Tuning a nanobody against an anaerobic ribonucleoside-triphosphate reductase

The target is an anaerobic ribonucleoside-triphosphate reductase from the Parcubacteria group, possibly just one domain of it.

Target sequence: MKVLKRDGSQEEFDVEKLKISIVAAAKDAEVDSSQFAESVAQTVAQGFSGKDQIGFSEIRDAVLVELAKVAPTAVEAWKNHEKGVKGLLTQ

Starting nanobody, numbered sequentially along the chain: QVQLQESGGGLVQAGGSLRLSCVASGRSISDDINVWFRQAPGKERKFVAAILNRPTSYAESVKGRFTISRDNAKNTVHLQMNSLKPEDTAVYYCHSYDFKKGENYWGKGTQVTVSS

This is the structural model for those sequences.
Amino acid sequence: MKVLKRDGSQEEFDVEKLKISIVAAAKDAEVDSSQFAESVAQTVAQGFSGKDQIGFSEIRDAVLVELAKVAPTAVEAWKNHEKGVKGLLTQ
Amino acid sequence: QVQLQESGGGLVQAGGSLRLSCVASGRSISDDINVWFRQAPGKERKFVAAILNRPTSYAESVKGRFTISRDNAKNTVHLQMNSLKPEDTAVYYCHSYDFKKGENYWGKGTQVTVSS
């Protein structure tokens, strides 16, 4: 499955990079992500299974609604992250 | 002044359905994360469902029974609640998170009571 980046290039979807972004957002919110970071990343990846490619904004939106379920404080921290999700989710 | 107003609550028998609406005024919520929470007496407020554009998420206890949707033209979020159970009894709160500004907006809640 490919991620369509803003510059028009494509790269493989990397669930570990997505997990790292989730962990970083949880850290900024002082939330222990050990109970949910893997499951959120896998749930988002499963939600896109069967697609040939996905956009950065689709990944972002899917992560945000899943975080709202499991860690609403992490959603706020991720939104307020100085760089946003730039470079953390799409490489 | 941003306001969220819930409606559609009430008393319903187990197995019944209700449709909640949350109408926003003062700003567009189409770019927000829109969330329903519920709070049973003496309990903490709990997540029910969220929507941002197309993706949705649900608490496990409501998955398959509840559907969140948004009507951007009416600036309204809905929660369709089917196959209601007594444990769904709670005040349901509409929440809108403006993740661009980091601002939270809350409705005052609507009571849902499910009798056996």
């Amino acid at each position: 499955m490919k991620v369509l980046k803003r510059d028009g290039s494509q790269e493989e979807f990397d669930v570990e990079k997505l997990k790292i972004s989730i962990v970083a957002a949880a850290k900024d919110a002082e939330v222990d992500s050990s109970q949910f970071a893997e499951s959120v990343a896998q749930t988002v990846a499963q939600g896109f299974s069967g697609k040939d490619q996905i956009g950065f904004s689709e990944i972002r939106d899917a992560v945000l609604v899943e975080l709202a379920k499991v860690a609403p404080t992490a959603v706020e921290a991720w939104k307020n992250h100085e760089k946003g999700v730039k470079g953390l989710l799409t490489q | 002044q941003v306001q969220l107003q819930e409606s559609g609550g009430g008393l319903v028998q187990a197995g019944g359905s209700l449709r909640l609406s949350c109408v926003a005024s003062g700003r567009s919520i189409s770019d927000d994360i829109n969330v329903w929470f519920r709070q049973a007496p003496g309990k903490e407020r709990k997540f029910v469902a969220a929507i941002l554009n197309r993706p949705t998420s649900y608490a496990e206890s409501v998955k398959g029974r509840f559907t969140i949707s948004r009507d951007n033209a009416k600036n309204t979020v809905h929660l369709q609640m089917n196959s209601l159970k007594p444990e769904d009894t709670a005040v349901y709160y509409c929440h809108s998170y403006d993740f661009k500004k980091g601002e939270n907006y809350w409705g005052k809640g609507t009571q849902v009571t499910v009798s056996s």

Every structure and binding change here is computed by a prediction model rather than measured.

Is the nanobody with Thr56Ile in CDR2 predicted to be a stronger binder, a weaker one, or unchanged?

Result: Much weaker. Thr56 only grazes the target's Val65, yet with isoleucine the model cannot settle on a complex. So faint a contact does not explain the loss, though the threonine hydroxyl may help shape the loop.

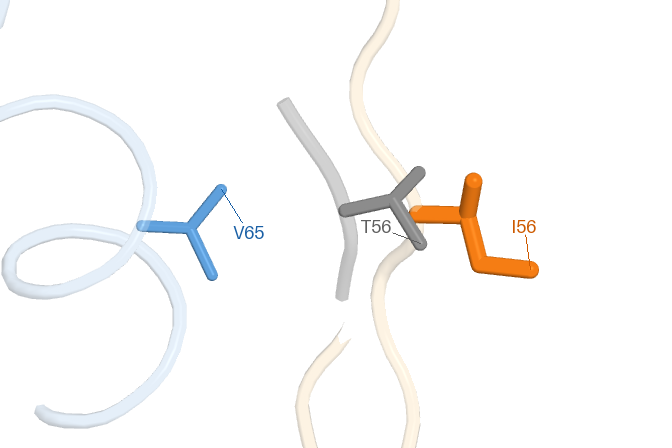
Thr56Ile beside the target's Val65, with the old side chain in gray, the new one in orange and target residues in blue. Each close-up shows one of several predicted models, with close polar atoms joined by dashes; the text counts only contacts that most of the models share.

Does Tyr58Glu, also in CDR2, weaken predicted binding?

Result: Yes, greatly. Tyr58 hydrogen bonds through its backbone to the target's Lys69, and the variant has no reliable docked position. Glutamate has the same backbone atoms, so perhaps the lost ring helps hold them in place.

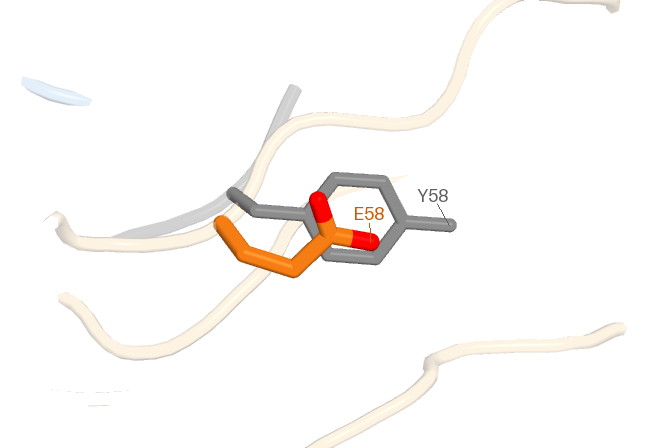
Tyr58Glu, with no target residue near enough to draw.

If Asn53Asp in CDR2 and Phe99Tyr in CDR3 go in together, is the modelled complex more or less stable?

Result: Far less stable, with no dependable binding geometry. Asn53 hydrogen bonds to the target's Asp61, which could repel an aspartate. Phe99 rests against the target's Leu64, where an added hydroxyl may be unwelcome. Either swap could be responsible.

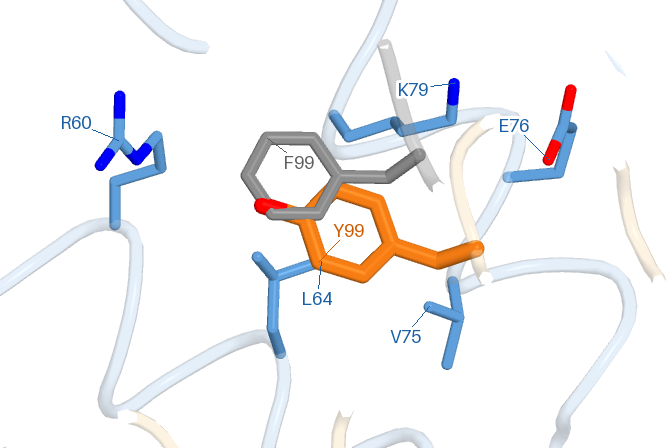
Phe99Tyr among the target's Arg60, Leu64, Val75, Glu76 and Lys79.

Where does Ile51Leu in CDR2 with Tyr97Arg in CDR3 fall in the predictions: stronger, weaker or no change?

Result: Much weaker, and the model cannot place the nanobody with any certainty. Ile51 just brushes the target's Val65, while Tyr97 lies against its Val75 and Glu76. Arginine might seem a good partner for that glutamate, but no such benefit shows in this pair.

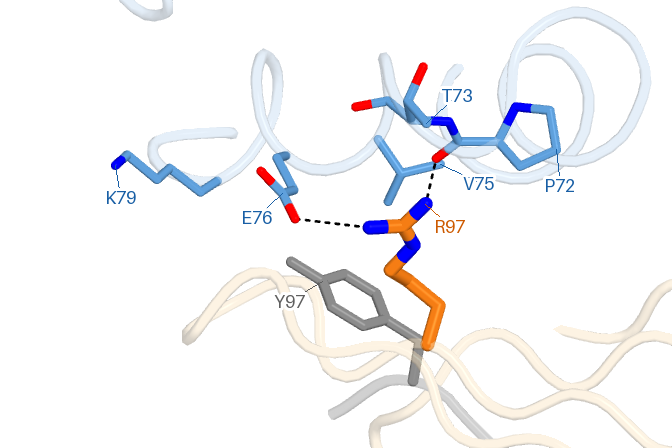
Tyr97Arg near the target's Pro72, Thr73, Val75, Glu76 and Lys79.

Do Asn34Thr in CDR1 and Asn53His in CDR2 weaken predicted binding?

Result: No, they strengthen it, and this variant replaces the starting design as the current lead. His53 keeps the hydrogen bond to the target's Asp61 and also presses against that residue, a dual role suited to a polar ring. The nanobody's Ile33 picks up the target's Val65. Position 34 makes no lasting contact before or after, but an indirect contribution remains possible.

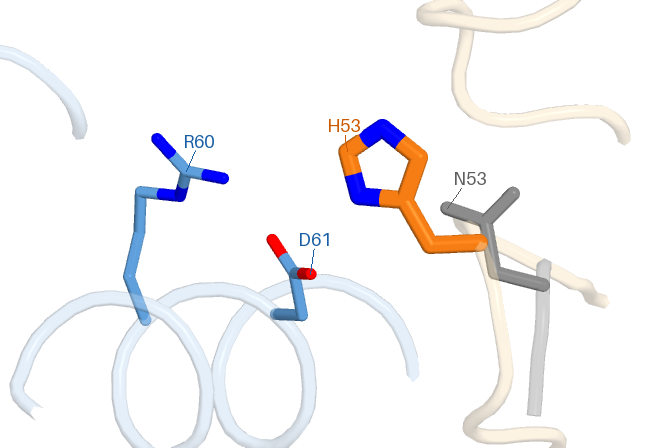
Asn53His next to the target's Arg60 and Asp61.

Would the CDR2 swaps Thr56Leu and Ser57Ala make the modelled complex more or less stable?

Result: Far less stable, with no convincing arrangement of the two chains. Ser57 touches the target's Val65 and Lys69 and hydrogen bonds to the Val65 backbone. Alanine has no hydroxyl to offer. However, the nanobody's position 56 has already suffered from a greasy replacement, so both swaps are suspects.

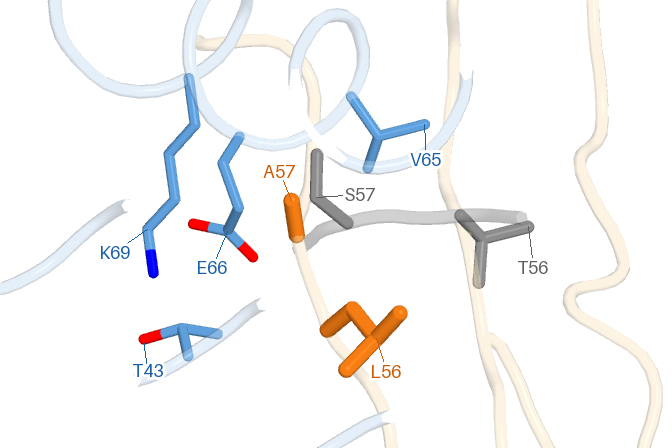
Ser57Ala and Thr56Leu with the target's Thr43, Val65, Glu66 and Lys69.

Stronger, weaker or no change: what is predicted for Ile33Thr in CDR1?

Result: Much weaker. Ile33 nestles against the target's Leu64 and Val65, and with threonine the docking becomes uncertain. A smaller, polar side chain probably covers this hydrophobic patch poorly.

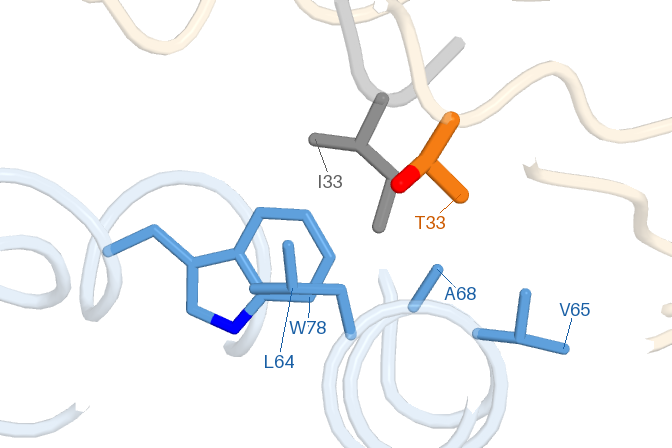
Ile33Thr facing the target's Leu64, Val65, Ala68 and Trp78.

Does Tyr97Phe in CDR3 weaken predicted binding?

Result: No, binding looks about the same, and the current lead keeps tyrosine. In that design, Tyr97 hydrogen bonds to the backbone of the target's Trp78 and leans on its Lys79. Phe97 instead meets the target's Val75 and Glu76, and the nanobody's Phe99 also reaches Val75. The hydroxyl seems dispensable, perhaps because the new contacts compensate.

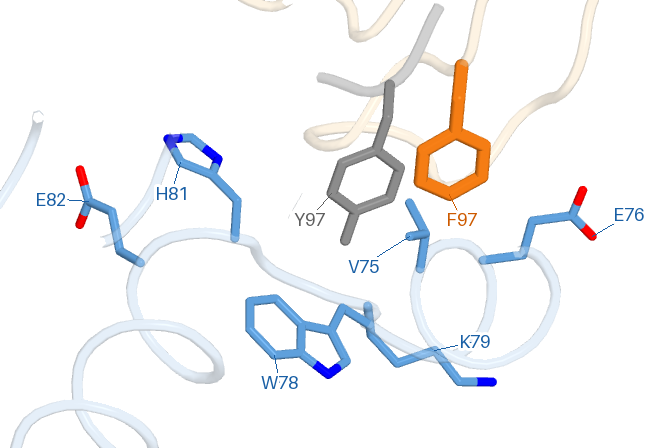
Tyr97Phe among the target's Val75, Glu76, Trp78, Lys79, His81 and Glu82.

With Ser57Arg in CDR2 and Phe99Tyr in CDR3, is the modelled complex more or less stable?

Result: Far less stable, and no trustworthy complex emerges. Arginine brings bulk and positive charge where serine sits close to the target's Val65 and Lys69. Phe99 touches the target's Leu64 and His81 in the current lead. Its swap to tyrosine again accompanies a large drop, and again has company.

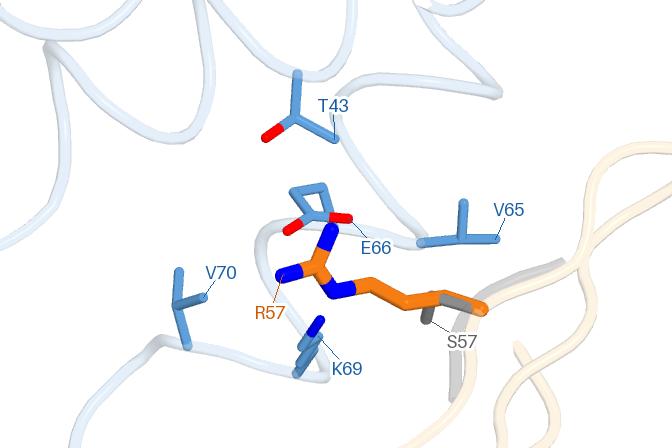
Ser57Arg laid onto the earlier design's pose, with the target's Thr43, Val65, Glu66, Lys69 and Val70.

Does Ile33Leu in CDR1 give a predicted stronger binder, a weaker binder or no change?

Result: A stronger binder, which becomes the current lead. Isoleucine touches the target's Leu64 and Val65, whereas leucine reaches Val65, Ala68 and Val75. The nanobody's Tyr97 and Phe99 gain the target's Glu76 and Val75 respectively, while its Ser57 loses Lys69. Leucine is similarly greasy but branches farther from the backbone, which plausibly fits this patch better.

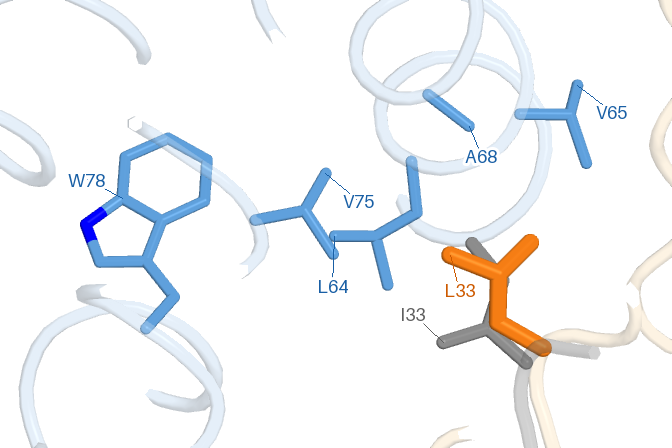
Ile33Leu facing the target's Leu64, Val65, Ala68, Val75 and Trp78.

Do Val35Asp in CDR1 and Pro55Val in CDR2 weaken predicted binding?

Result: Yes, by a wide margin. Val55 keeps proline's contacts with the target's Asp61 and Ala62 and adds Val65. But the nanobody's Ser57 trades its bond to the Val65 backbone for one to the target's Glu66, its Ala50 loses Val65, and its Leu33 loses Val75. Asp35, like the valine before it, only skims the target's Ala68. A poorly accommodated charge or a displaced CDR2 could be the cause.

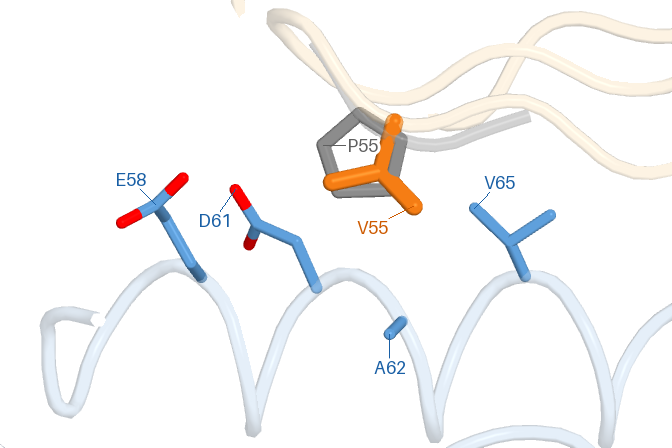
Pro55Val beside the target's Glu58, Asp61, Ala62 and Val65.

If Leu33Gly in CDR1 and Ser57Val in CDR2 go in, is the modelled complex more or less stable?

Result: Far less stable, with no credible docking. Glycine removes the side chain covering the target's Val65, Ala68 and Val75, and valine lacks serine's hydroxyl for bonding to the Val65 backbone. Both changes could plausibly hurt.

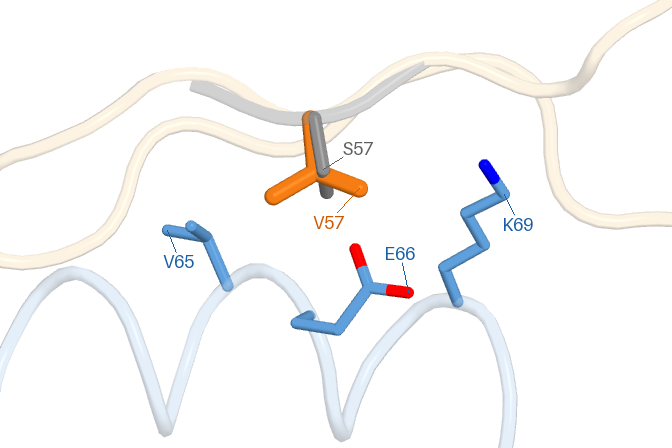
Ser57Val laid onto the earlier design's pose, with the target's Val65, Glu66 and Lys69.

Which prediction fits Pro55Ala in CDR2 with Glu103Arg in CDR3: stronger, weaker or no change?

Result: Stronger, and both swaps join the current lead. Where proline touches the target's Asp61 and Ala62, alanine touches Asp61 and Val65, although the nanobody's Leu33 loses Val75. Glu103 sits at the fringe of the target's Lys79, and Arg103 has no consistent partner. Alanine may let CDR2 settle more comfortably, but the credit belongs to the pair.

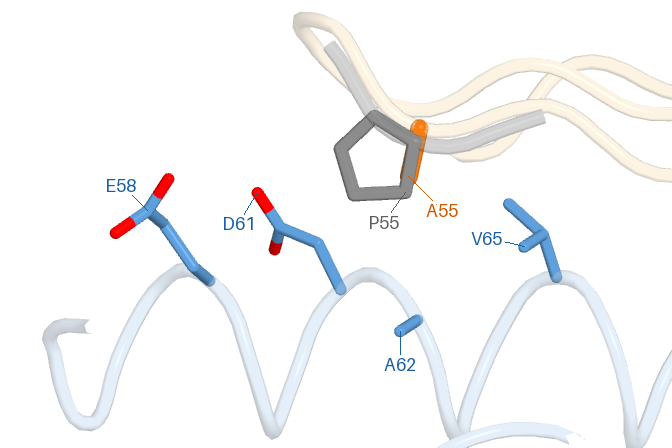
Pro55Ala beside the target's Glu58, Asp61, Ala62 and Val65.

Do Ala55Ile in CDR2 and Tyr97Glu in CDR3 weaken predicted binding?

Result: Yes, sharply. Ile55 adds the target's Ala62 to alanine's contacts, but the nanobody's Ala50 loses Val65 and its Ser57 loses the bond to that residue's backbone. The same losses accompany Val55, suggesting that branched side chains here push the loop out of position. Meanwhile, position 97 leaves the target's Lys79 for Val75, bringing its new negative charge close to the target's Glu76.

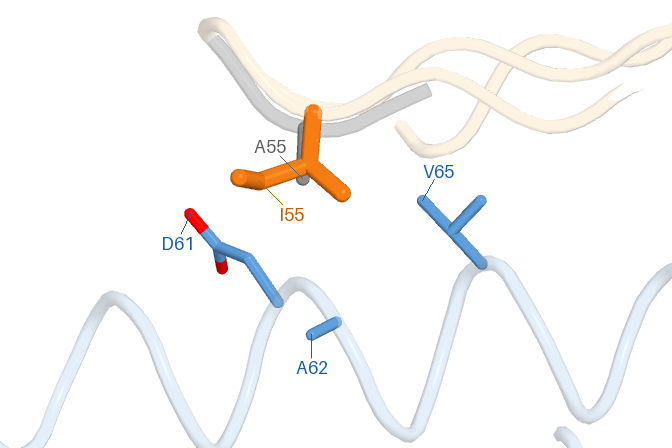
Ala55Ile against the target's Asp61, Ala62 and Val65.

Would the CDR3 swaps Tyr97Leu and Gly102Leu leave the modelled complex more or less stable?

Result: Less stable. Leu97 still meets the target's Lys79. Position 102 stays peripheral, near the target's Lys79 and Asn80 as glycine and near Lys79 and Glu82 as leucine. These contacts explain little, though losing an aromatic ring or a flexible glycine could matter.

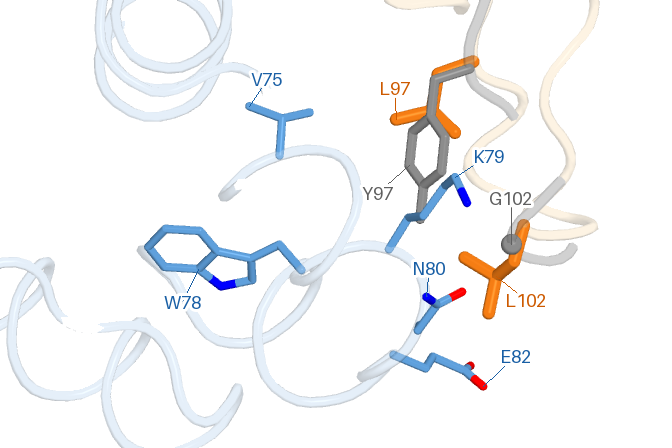
Tyr97Leu and Gly102Leu with the target's Val75, Trp78, Lys79, Asn80 and Glu82.

Are Gly102Ser and Asn104His in CDR3 predicted to make binding stronger, weaker or no different?

Result: Essentially no different, so the current lead stands. His104 exchanges asparagine's contact with the target's Lys79 for a hydrogen bond to its Glu76, and Ser102 loses glycine's faint contacts. The nanobody's Leu33 gains the target's Ala68 and Val75, while its Tyr97 and Phe99 lose Lys79 and Val85 respectively. The gains and losses appear to cancel.

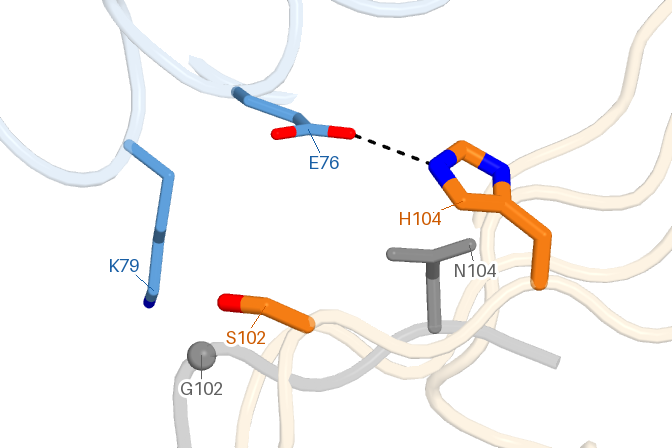
Asn104His and Gly102Ser near the target's Glu76 and Lys79.

Does Leu52Gly in CDR2 weaken predicted binding?

Result: Yes, it does. Leu52 lies against the target's Asp61 and Leu64, whereas glycine merely grazes Asp61 and Val65. The nanobody's His53 loses its earlier grip on Asp61. Its backbone and that of neighboring Arg54 bond to the aspartate instead, and Leu33 reaches the target's Leu64, but this apparently cannot replace the missing side chain.

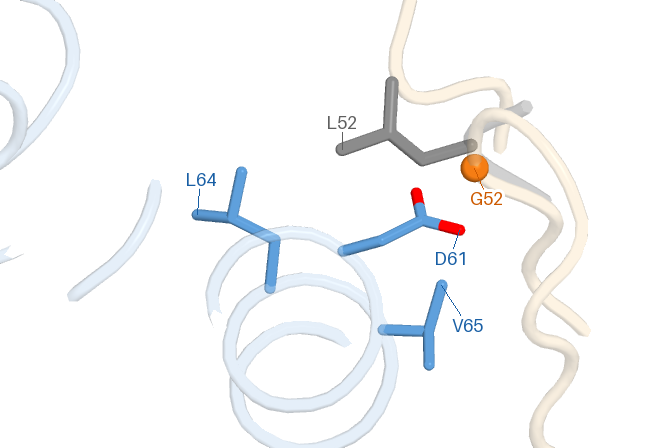
Leu52Gly beside the target's Asp61, Leu64 and Val65.

The best design overall carries Ile33Leu, Asn34Thr, Asn53His, Pro55Ala and Glu103Arg. It is predicted to bind far better than the starting nanobody, with a confidently modelled interface.

Final sequence: QVQLQESGGGLVQAGGSLRLSCVASGRSISDDLTVWFRQAPGKERKFVAAILHRATSYAESVKGRFTISRDNAKNTVHLQMNSLKPEDTAVYYCHSYDFKKGRNYWGKGTQVTVSS

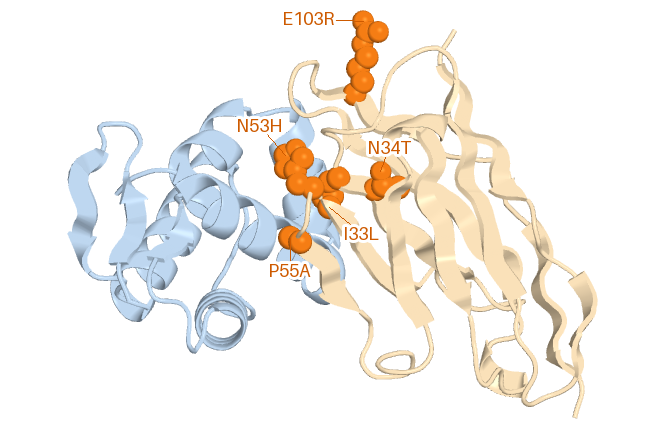
The whole final complex, with the target in pale blue, the nanobody in pale orange and side chains that differ from the start as orange spheres.

The predictions favor a binder that covers the target's helical patch of Leu64, Val65 and Ala68 with hydrophobic side chains. On the nanobody, that means leucine at 33 and 52, supported by Phe47, Ala50 and Phe99. Leucine beats isoleucine at 33, while threonine there or glycine at 52 costs predicted binding.

Around that patch, the favored design uses polar anchors: His53 bonds to the target's Asp61, Ser57 to the Val65 backbone, and the Tyr58 backbone to Lys69, which also forms a salt bridge with the nanobody's Glu60. The predictions lean toward a small residue at nanobody position 55 and an aromatic one at 97, near the target's Lys79, though much of that evidence comes from paired swaps.

They disfavor isoleucine at nanobody position 56 and glutamate at 58. Replacing Ser57, branching at 55, charge at 35 or 97, aspartate at 53 and tyrosine at 99 also look risky, but each appears only alongside another swap.